Student: The target is a transcription elongation factor GreA/GreB C-terminal domain-containing protein from the Parcubacteria group.

Target sequence: MDNLKKSVVSAVIVEIELMISTAEKERQKAIEESQYHKGAMESCYDTFKEEAQYLMAAQDLRIRDLSGTVSALKVLLSKPIIQKERIEPSALVEIEDADNGTRSTYLILSEGGGISCSIDGRSVFTISVTSPLARVLIGLRSGGDVELNVGTTKKYFTVVSVS

Starting minibinder: QNFNLVQQLSQEDLRVQIREFRKALKEEEDDDDDDDDDDDDDDDERRLFELIEEFVREMYRAQEMRREMMRIMLNQ

Predicted complex (target, then binder):
């Protein structure tokens, strides 16, 4: 299980690094679009150049936030896995749907929710500590029961494992 | 996988929102009836960046929420 958790964290880092690369490409696209209008009209060029600065800043913010998440995950990898009974940030949690028995695996993070990856055929999804699912999971341990409202439907889960 | 299909914040959505924030900030200046422009320009730029920052973070948070709910529902 310790190897699984480290493999999951490593796979999430790879996914975030791809997201950073994509944001870098979008940043470059903003620069190129502002320069495309350079020969049309001088007043139009100044407007696109100013917009490009703000578009670049938006991508820089995304890159900064994602890079911080990568740094935090690398620190997590560098430390021995400490087995904990209760779900807390950094926990790898498996839950089971009470109605159909489907099992799902989540990595709970302070930042960087919403990322999917697959490890040895196991699908893993990251959720942030502020997400609805994480809020009902934090503090529970194996065997804990969870109720979650999803739209107009109630879903019931049981915590299968925590690591 | 979902990384290639994950909705990165599109440049067009950003551009539209930046223009809306700039319009809102200019309307505040007109209402303020202020005759000193230099400090206001620096303050407006900082305010615009803060609005963009909030927008970007809220958009990604909303995307995270939608993906979580979709995963829970489609895991049926």

All structures and binding effects here are predictions drawn from modelled interfaces, not measurements.

The first step is N75S in the binder. What happens?

Tutor: Predicted binding is essentially unchanged. Binder N75, in a loop, only grazes target T102 and S104, while the serine's backbone hydrogen-bonds to T102. That brings no evident advantage, so the starting design remains the incumbent, the best so far.

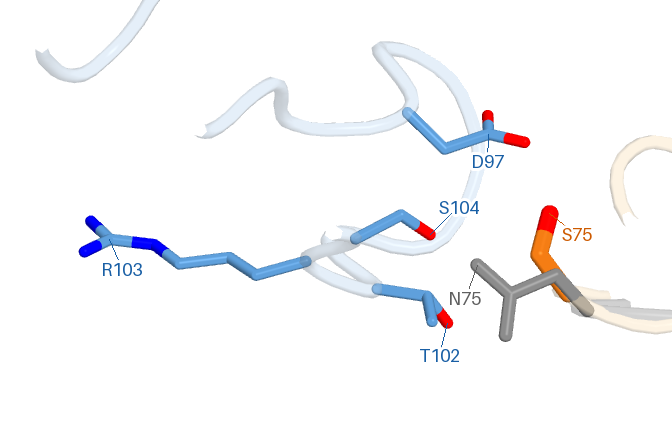
N75S near target D97, T102 and S104, with the old side chain gray, the new one orange and target residues blue. Only one of the repeated predictions is pictured each time, with dashes for its possible hydrogen bonds; some don't hold up in repeat predictions, and the text doesn't count them.

Student: What about S10T?

Tutor: It comes out ahead in the prediction and becomes the incumbent. Loop residue S10 has no steady partner, whereas threonine rests against target E26, plausibly through its extra methyl group. Next door, the backbone of binder L9 gains a hydrogen bond to target Q59.

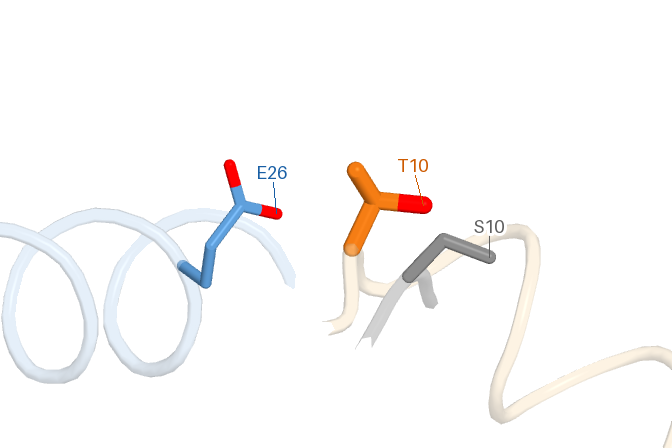
S10T beside target E26.

Student: How does L14E/R15H fare?

Tutor: Predicted binding is greatly reduced. In the binder's second helix, L14 packs against target A58 and Q59, while glutamate scarcely reaches Q59. Binder R15 forms salt bridges with target E33 and E51; histidine keeps only the contact with target L55. Lost packing and lost charge pairing could both contribute.

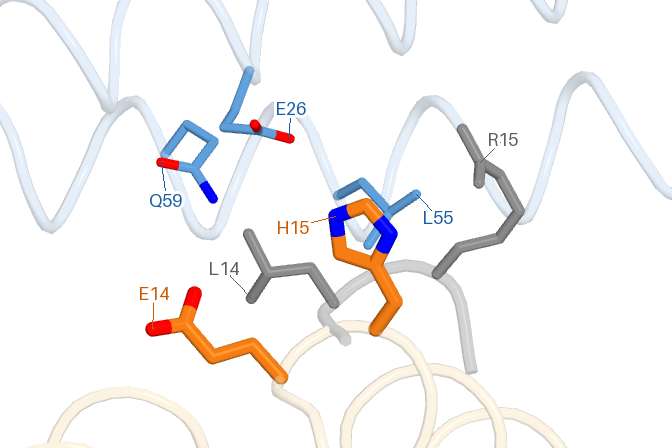
L14E/R15H with target E26, L55 and Q59, the old binder laid onto the new pose.

Student: And V6N?

Tutor: It is predicted to bind more weakly. V6, in the binder's first helix, has no consistent contact, and asparagine only brushes target M19. However, binder N4 loses its hold on target E15, I115 and S116, so the substitution may unsettle this helix.

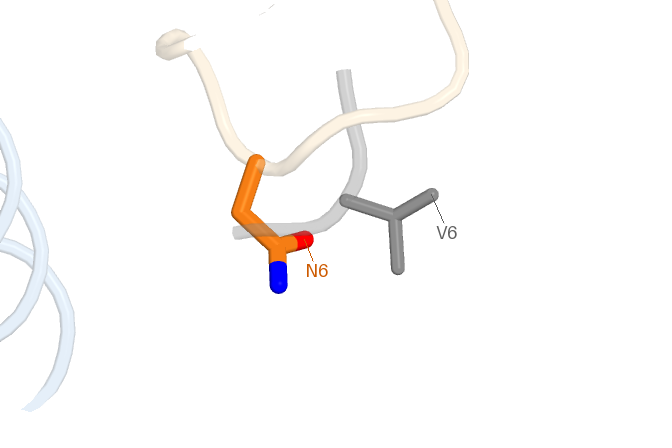
V6N, with no target residue close enough to be drawn.

Student: What does R15L/L48F do?

Tutor: The pair comes out behind in the prediction. Leucine at 15 still touches target E51 but cannot form arginine's salt bridges. At 48, in the binder's third helix, both side chains lie against target Y54. The missing charge is a plausible cause, though the two substitutions are not separated.

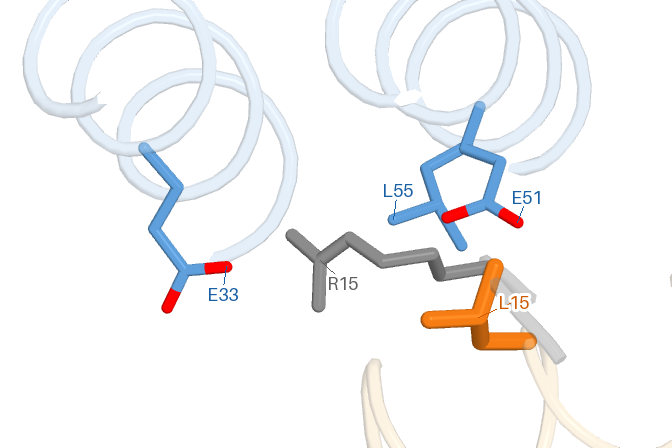
R15L with target E33, E51 and L55.

Student: The next step is F3L/A24Q.

Tutor: Predicted binding is improved, making this the incumbent. Neither position 3, in the binder's first helix, nor 24, in its second, touches the target steadily before or after. The contacts do not explain the gain, and neither substitution can take the credit alone.

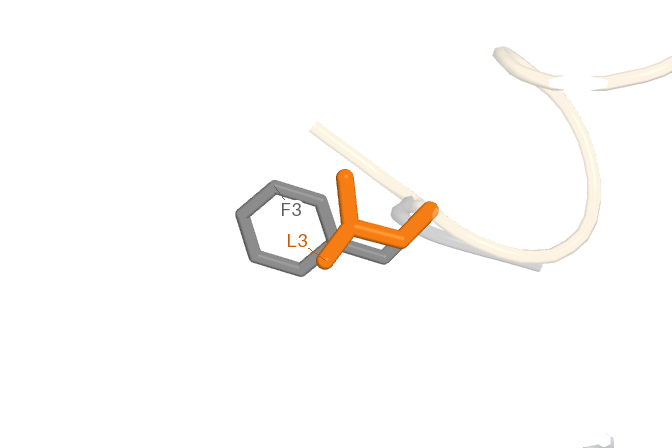
F3L, with no target residue near enough to show.

Student: What comes of Q8F/R67K?

Tutor: It is predicted to bind far more weakly. Binder loop residue Q8 hydrogen-bonds to target R62 and the backbone of M19, while phenylalanine finds no lasting partner. R67, in the binder's third helix, hydrogen-bonds to target S116 and the backbone of G114; lysine merely packs against target G114 and F125. Binder N2 and N4 also lose their bonds to target E15, so the cost may be spread across these polar contacts.

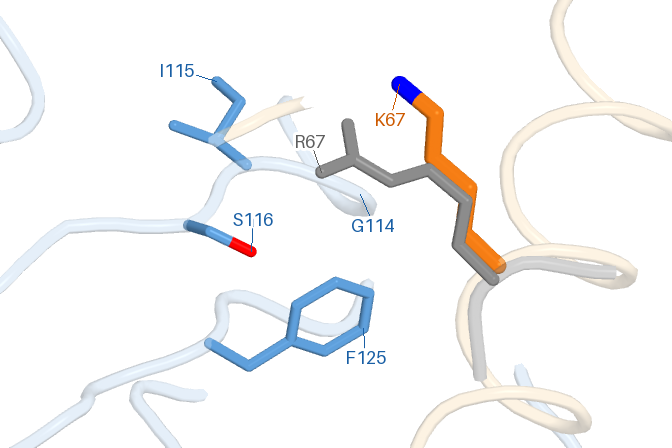
R67K with target G114, S116 and F125.

Student: And E64L/R71V?

Tutor: It falls far behind in the prediction, and its placement on the target is too uncertain to describe new contacts. In the incumbent's third helix, E64 lies against target G113 and G114 and hydrogen-bonds to S128. Binder R71 rests on target Y106 and F125 and hydrogen-bonds to S123. Neither new side chain can make such bonds, which may be part of the reason.

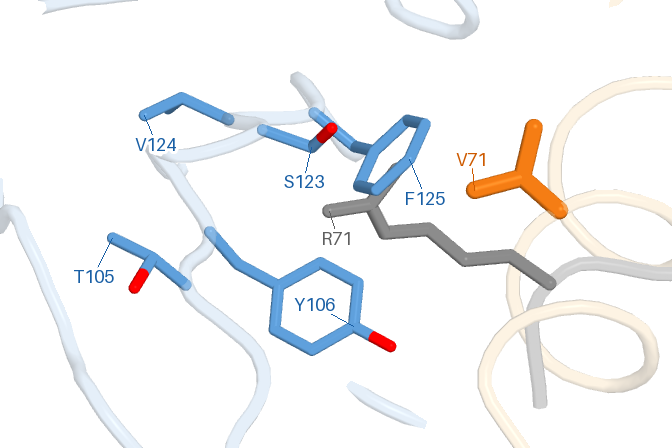
R71V with target Y106, S123 and F125.

Student: How about T10S/R71I?

Tutor: Predicted binding is reduced. Isoleucine keeps the packing against target Y106 and F125 but gives up the bonds to S123. Serine loses threonine's light touch on target E26 and Q59. Since T10S undoes an earlier gain, the drop cannot be assigned to R71I alone.

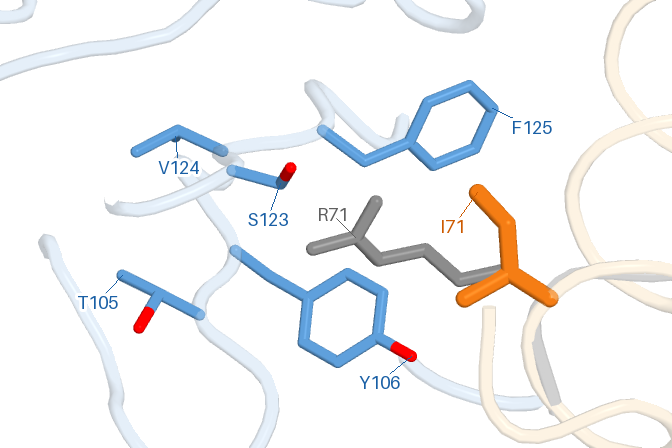
R71I beside target Y106, S123 and F125.

Student: What happens with I52H/R71M?

Tutor: It comes out far behind in the prediction. I52, in the binder's third helix, contacts target Y54 and A58; histidine stays on Y54 and bonds to its backbone, but leaves A58. Methionine at 71 retains target F125 while losing Y106 and S123. A polar ring may suit the first patch poorly, and methionine may offer too little at the second.

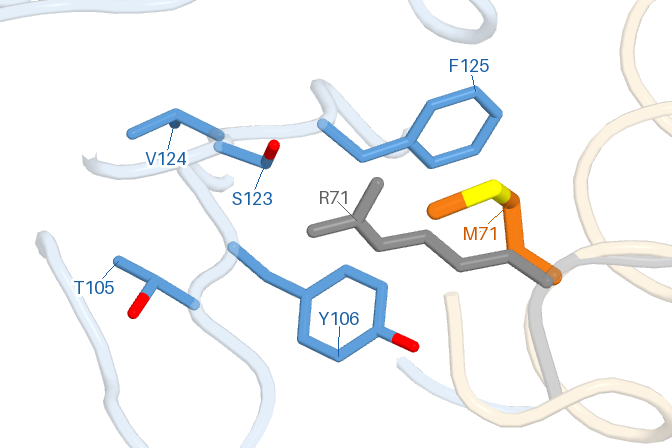
R71M near target Y106, S123 and F125.

Student: What about Q11N/E53M?

Tutor: This design is predicted to bind more tightly and becomes the incumbent. In the binder's second helix, the shorter N11 keeps the hydrogen bonds to target E26, leaves K29 and adds a bond to Q59. In the third helix, E53 touches only target L61, whereas methionine covers A57, A58 and L61. A nonpolar side chain plausibly suits that patch, though either substitution could supply the gain.

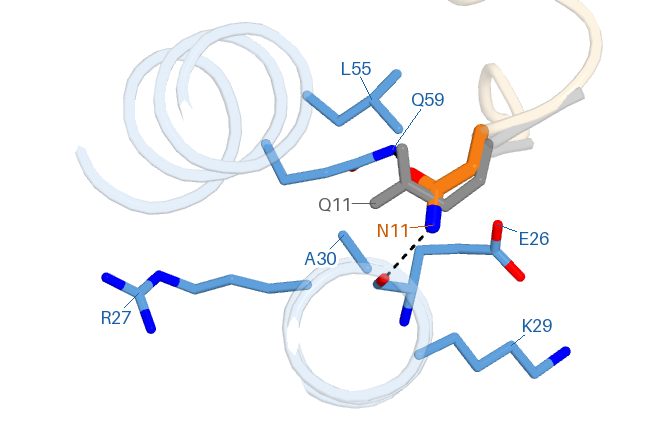
Q11N with target E26, K29, L55 and Q59.

Student: Next is Y60H/N75S.

Tutor: Predicted binding is reduced. Histidine, in the binder's third helix, keeps tyrosine's contact with target R62 and adds a hydrogen bond to it. Serine trades a bond to target S104 for one to N100. Elsewhere, binder I18 loses target Y54, and binder N4 loses a bond to target S116. An added hydrogen bond need not improve the whole interface.

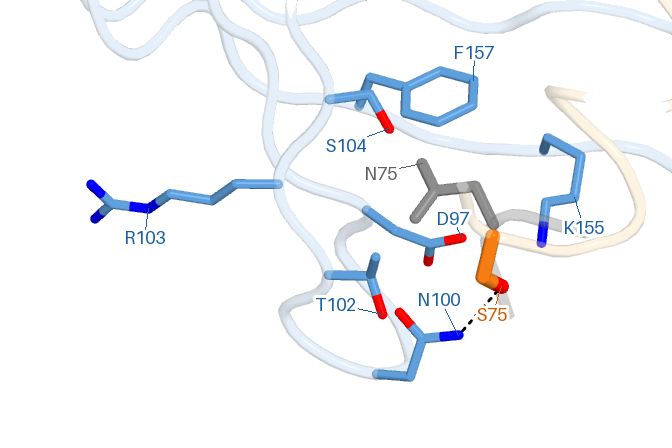
N75S with target N100, T102 and S104.

Student: How does N11Y/E64M do?

Tutor: It is predicted to bind much more weakly. Tyrosine reaches target E33 but gives up asparagine's bonds to target E26 and Q59, perhaps because it is too bulky to sit in the same place. Methionine stays against target G113 and S128 without glutamate's hydrogen bond. Either change could be costly.

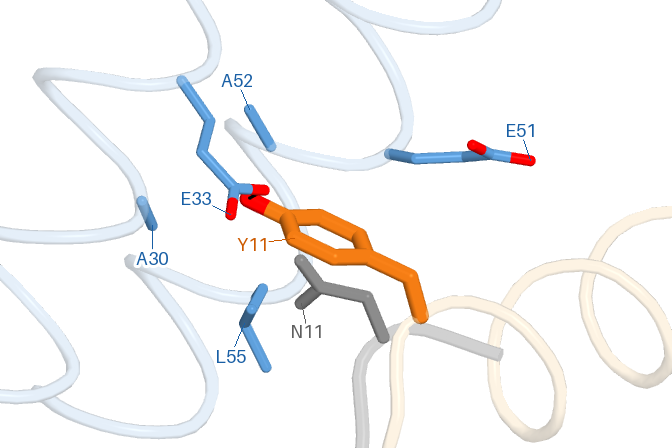
N11Y with target A30, E33 and L55, the old binder laid onto the new pose.

Student: And N75S alone, on this incumbent?

Tutor: Predicted binding is about the same, so the incumbent stays. The bond to target S104 gives way to faint contacts with target D97, T102 and S104, suggesting it is dispensable. This also points to Y60H as the likely cause of the drop with Y60H/N75S.

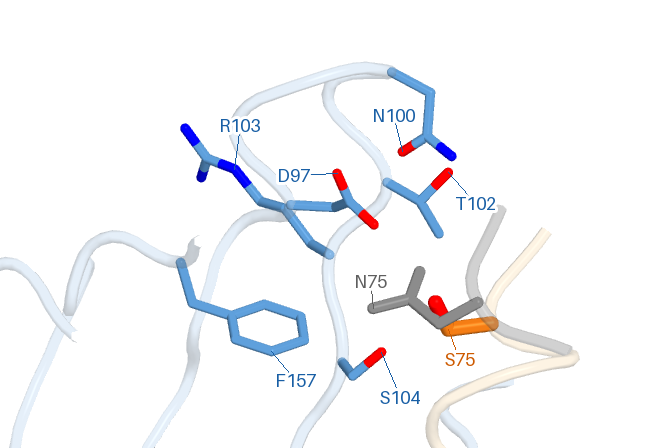
N75S beside target D97, T102 and S104.

Student: What does T10I/R15G give?

Tutor: A large reduction in predicted binding. Isoleucine at 10 makes no steady contact. Glycine at 15 removes the salt bridges to target E33 and E51 and may also loosen the helix. Histidine, leucine and glycine here all accompany losses, consistent with a need for positive charge, although each comes with another substitution.

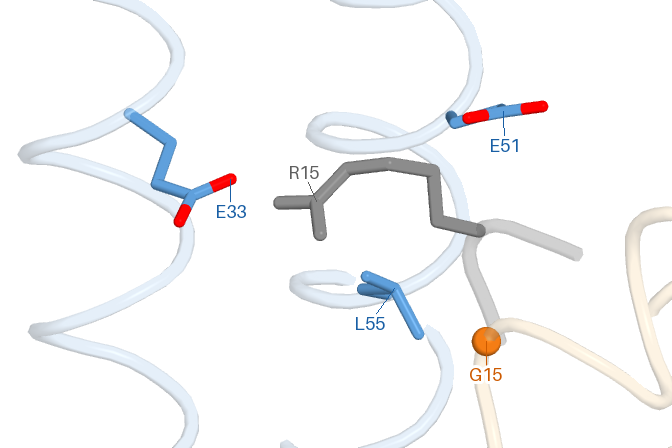
R15G with target E33, E51 and L55.

Student: How about L48M/I52V?

Tutor: It comes out roughly level in the prediction and is not kept. Methionine lies against target Y54 as leucine does, while the smaller valine only skims target Y54 and A58. This patch seems to tolerate modest changes that stay nonpolar.

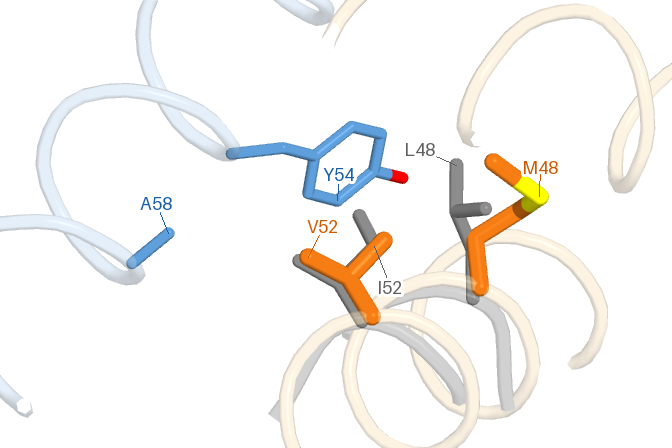
L48M/I52V with target Y54 and A58.

Student: And E64Q?

Tutor: Predicted binding is effectively unchanged, and the incumbent stands. Glutamine keeps the contact with target G113 but loses G114 and the hydrogen bond to S128. Neither that bond nor the negative charge appears essential, so their loss is unlikely to explain the earlier drops involving E64L and E64M.

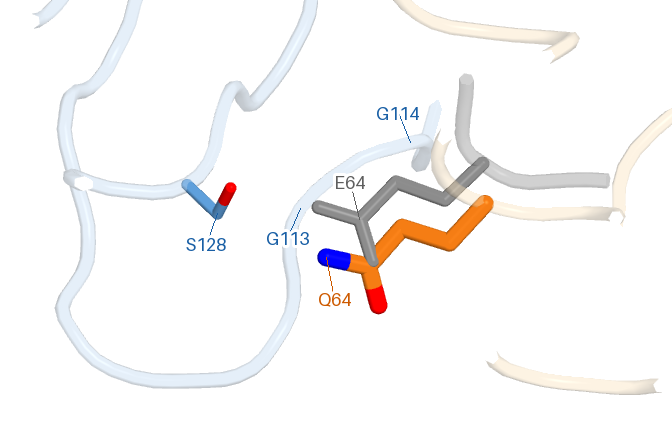
E64Q with target G113, G114 and S128.

Student: What happens with L14A/R22H?

Tutor: It lands far behind in the prediction. Binder L14 packs against target L55 and A58, while alanine hardly reaches L55. Further along the second helix, histidine touches target E50 and Y54 but lacks arginine's salt bridge to E50. Less nonpolar bulk and a missing charge pair may both matter.

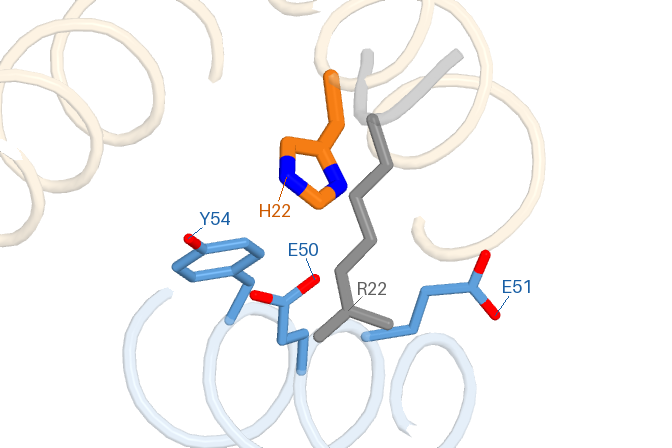
R22H with target E50, E51 and Y54.

Student: Which design is best overall?

Tutor: The incumbent carrying F3L/S10T/Q11N/A24Q/E53M. It is predicted to bind far more tightly than the starting design, and its interface is modelled with confidence.

Final sequence: QNLNLVQQLTNEDLRVQIREFRKQLKEEEDDDDDDDDDDDDDDDERRLFELIMEFVREMYRAQEMRREMMRIMLNQ

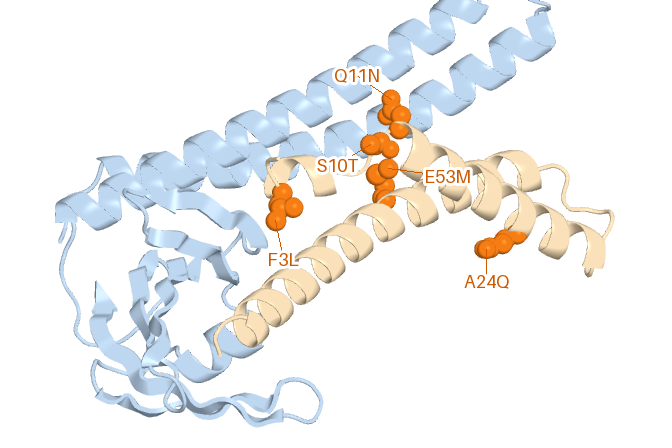
The whole final complex, with the target pale blue, the binder pale orange and side chains that differ from the start as orange spheres.

Student: What does this target want from a binder?

Tutor: The predictions favor nonpolar side chains along the target helix bearing Y54, L55, A57, A58 and L61, supplied by binder L14, I18, L48, I52, M53 and V56. Beside that surface, target E33, E50 and E51 pair with binder arginines 15, 19 and 22. Threonine is favored at binder position 10, a small amide fits at 11, and tyrosine appears preferable to histidine at 60.

On the target's strands, the favored designs keep binder R67 and R71, which combine packing against aromatic rings with hydrogen bonds to serines. Near the binder's N-terminus, N4 and Q8 add polar links to target E15, S116 and R62. There is some latitude for glutamine at binder position 64 and serine at 75.

The predictions argue against asparagine at binder position 6. With less certainty, because the substitutions come in pairs, they also argue against replacing arginine 15, 22, 67 or 71, shrinking or charging 14, making 52 polar, or putting aromatic rings at 8 and 11.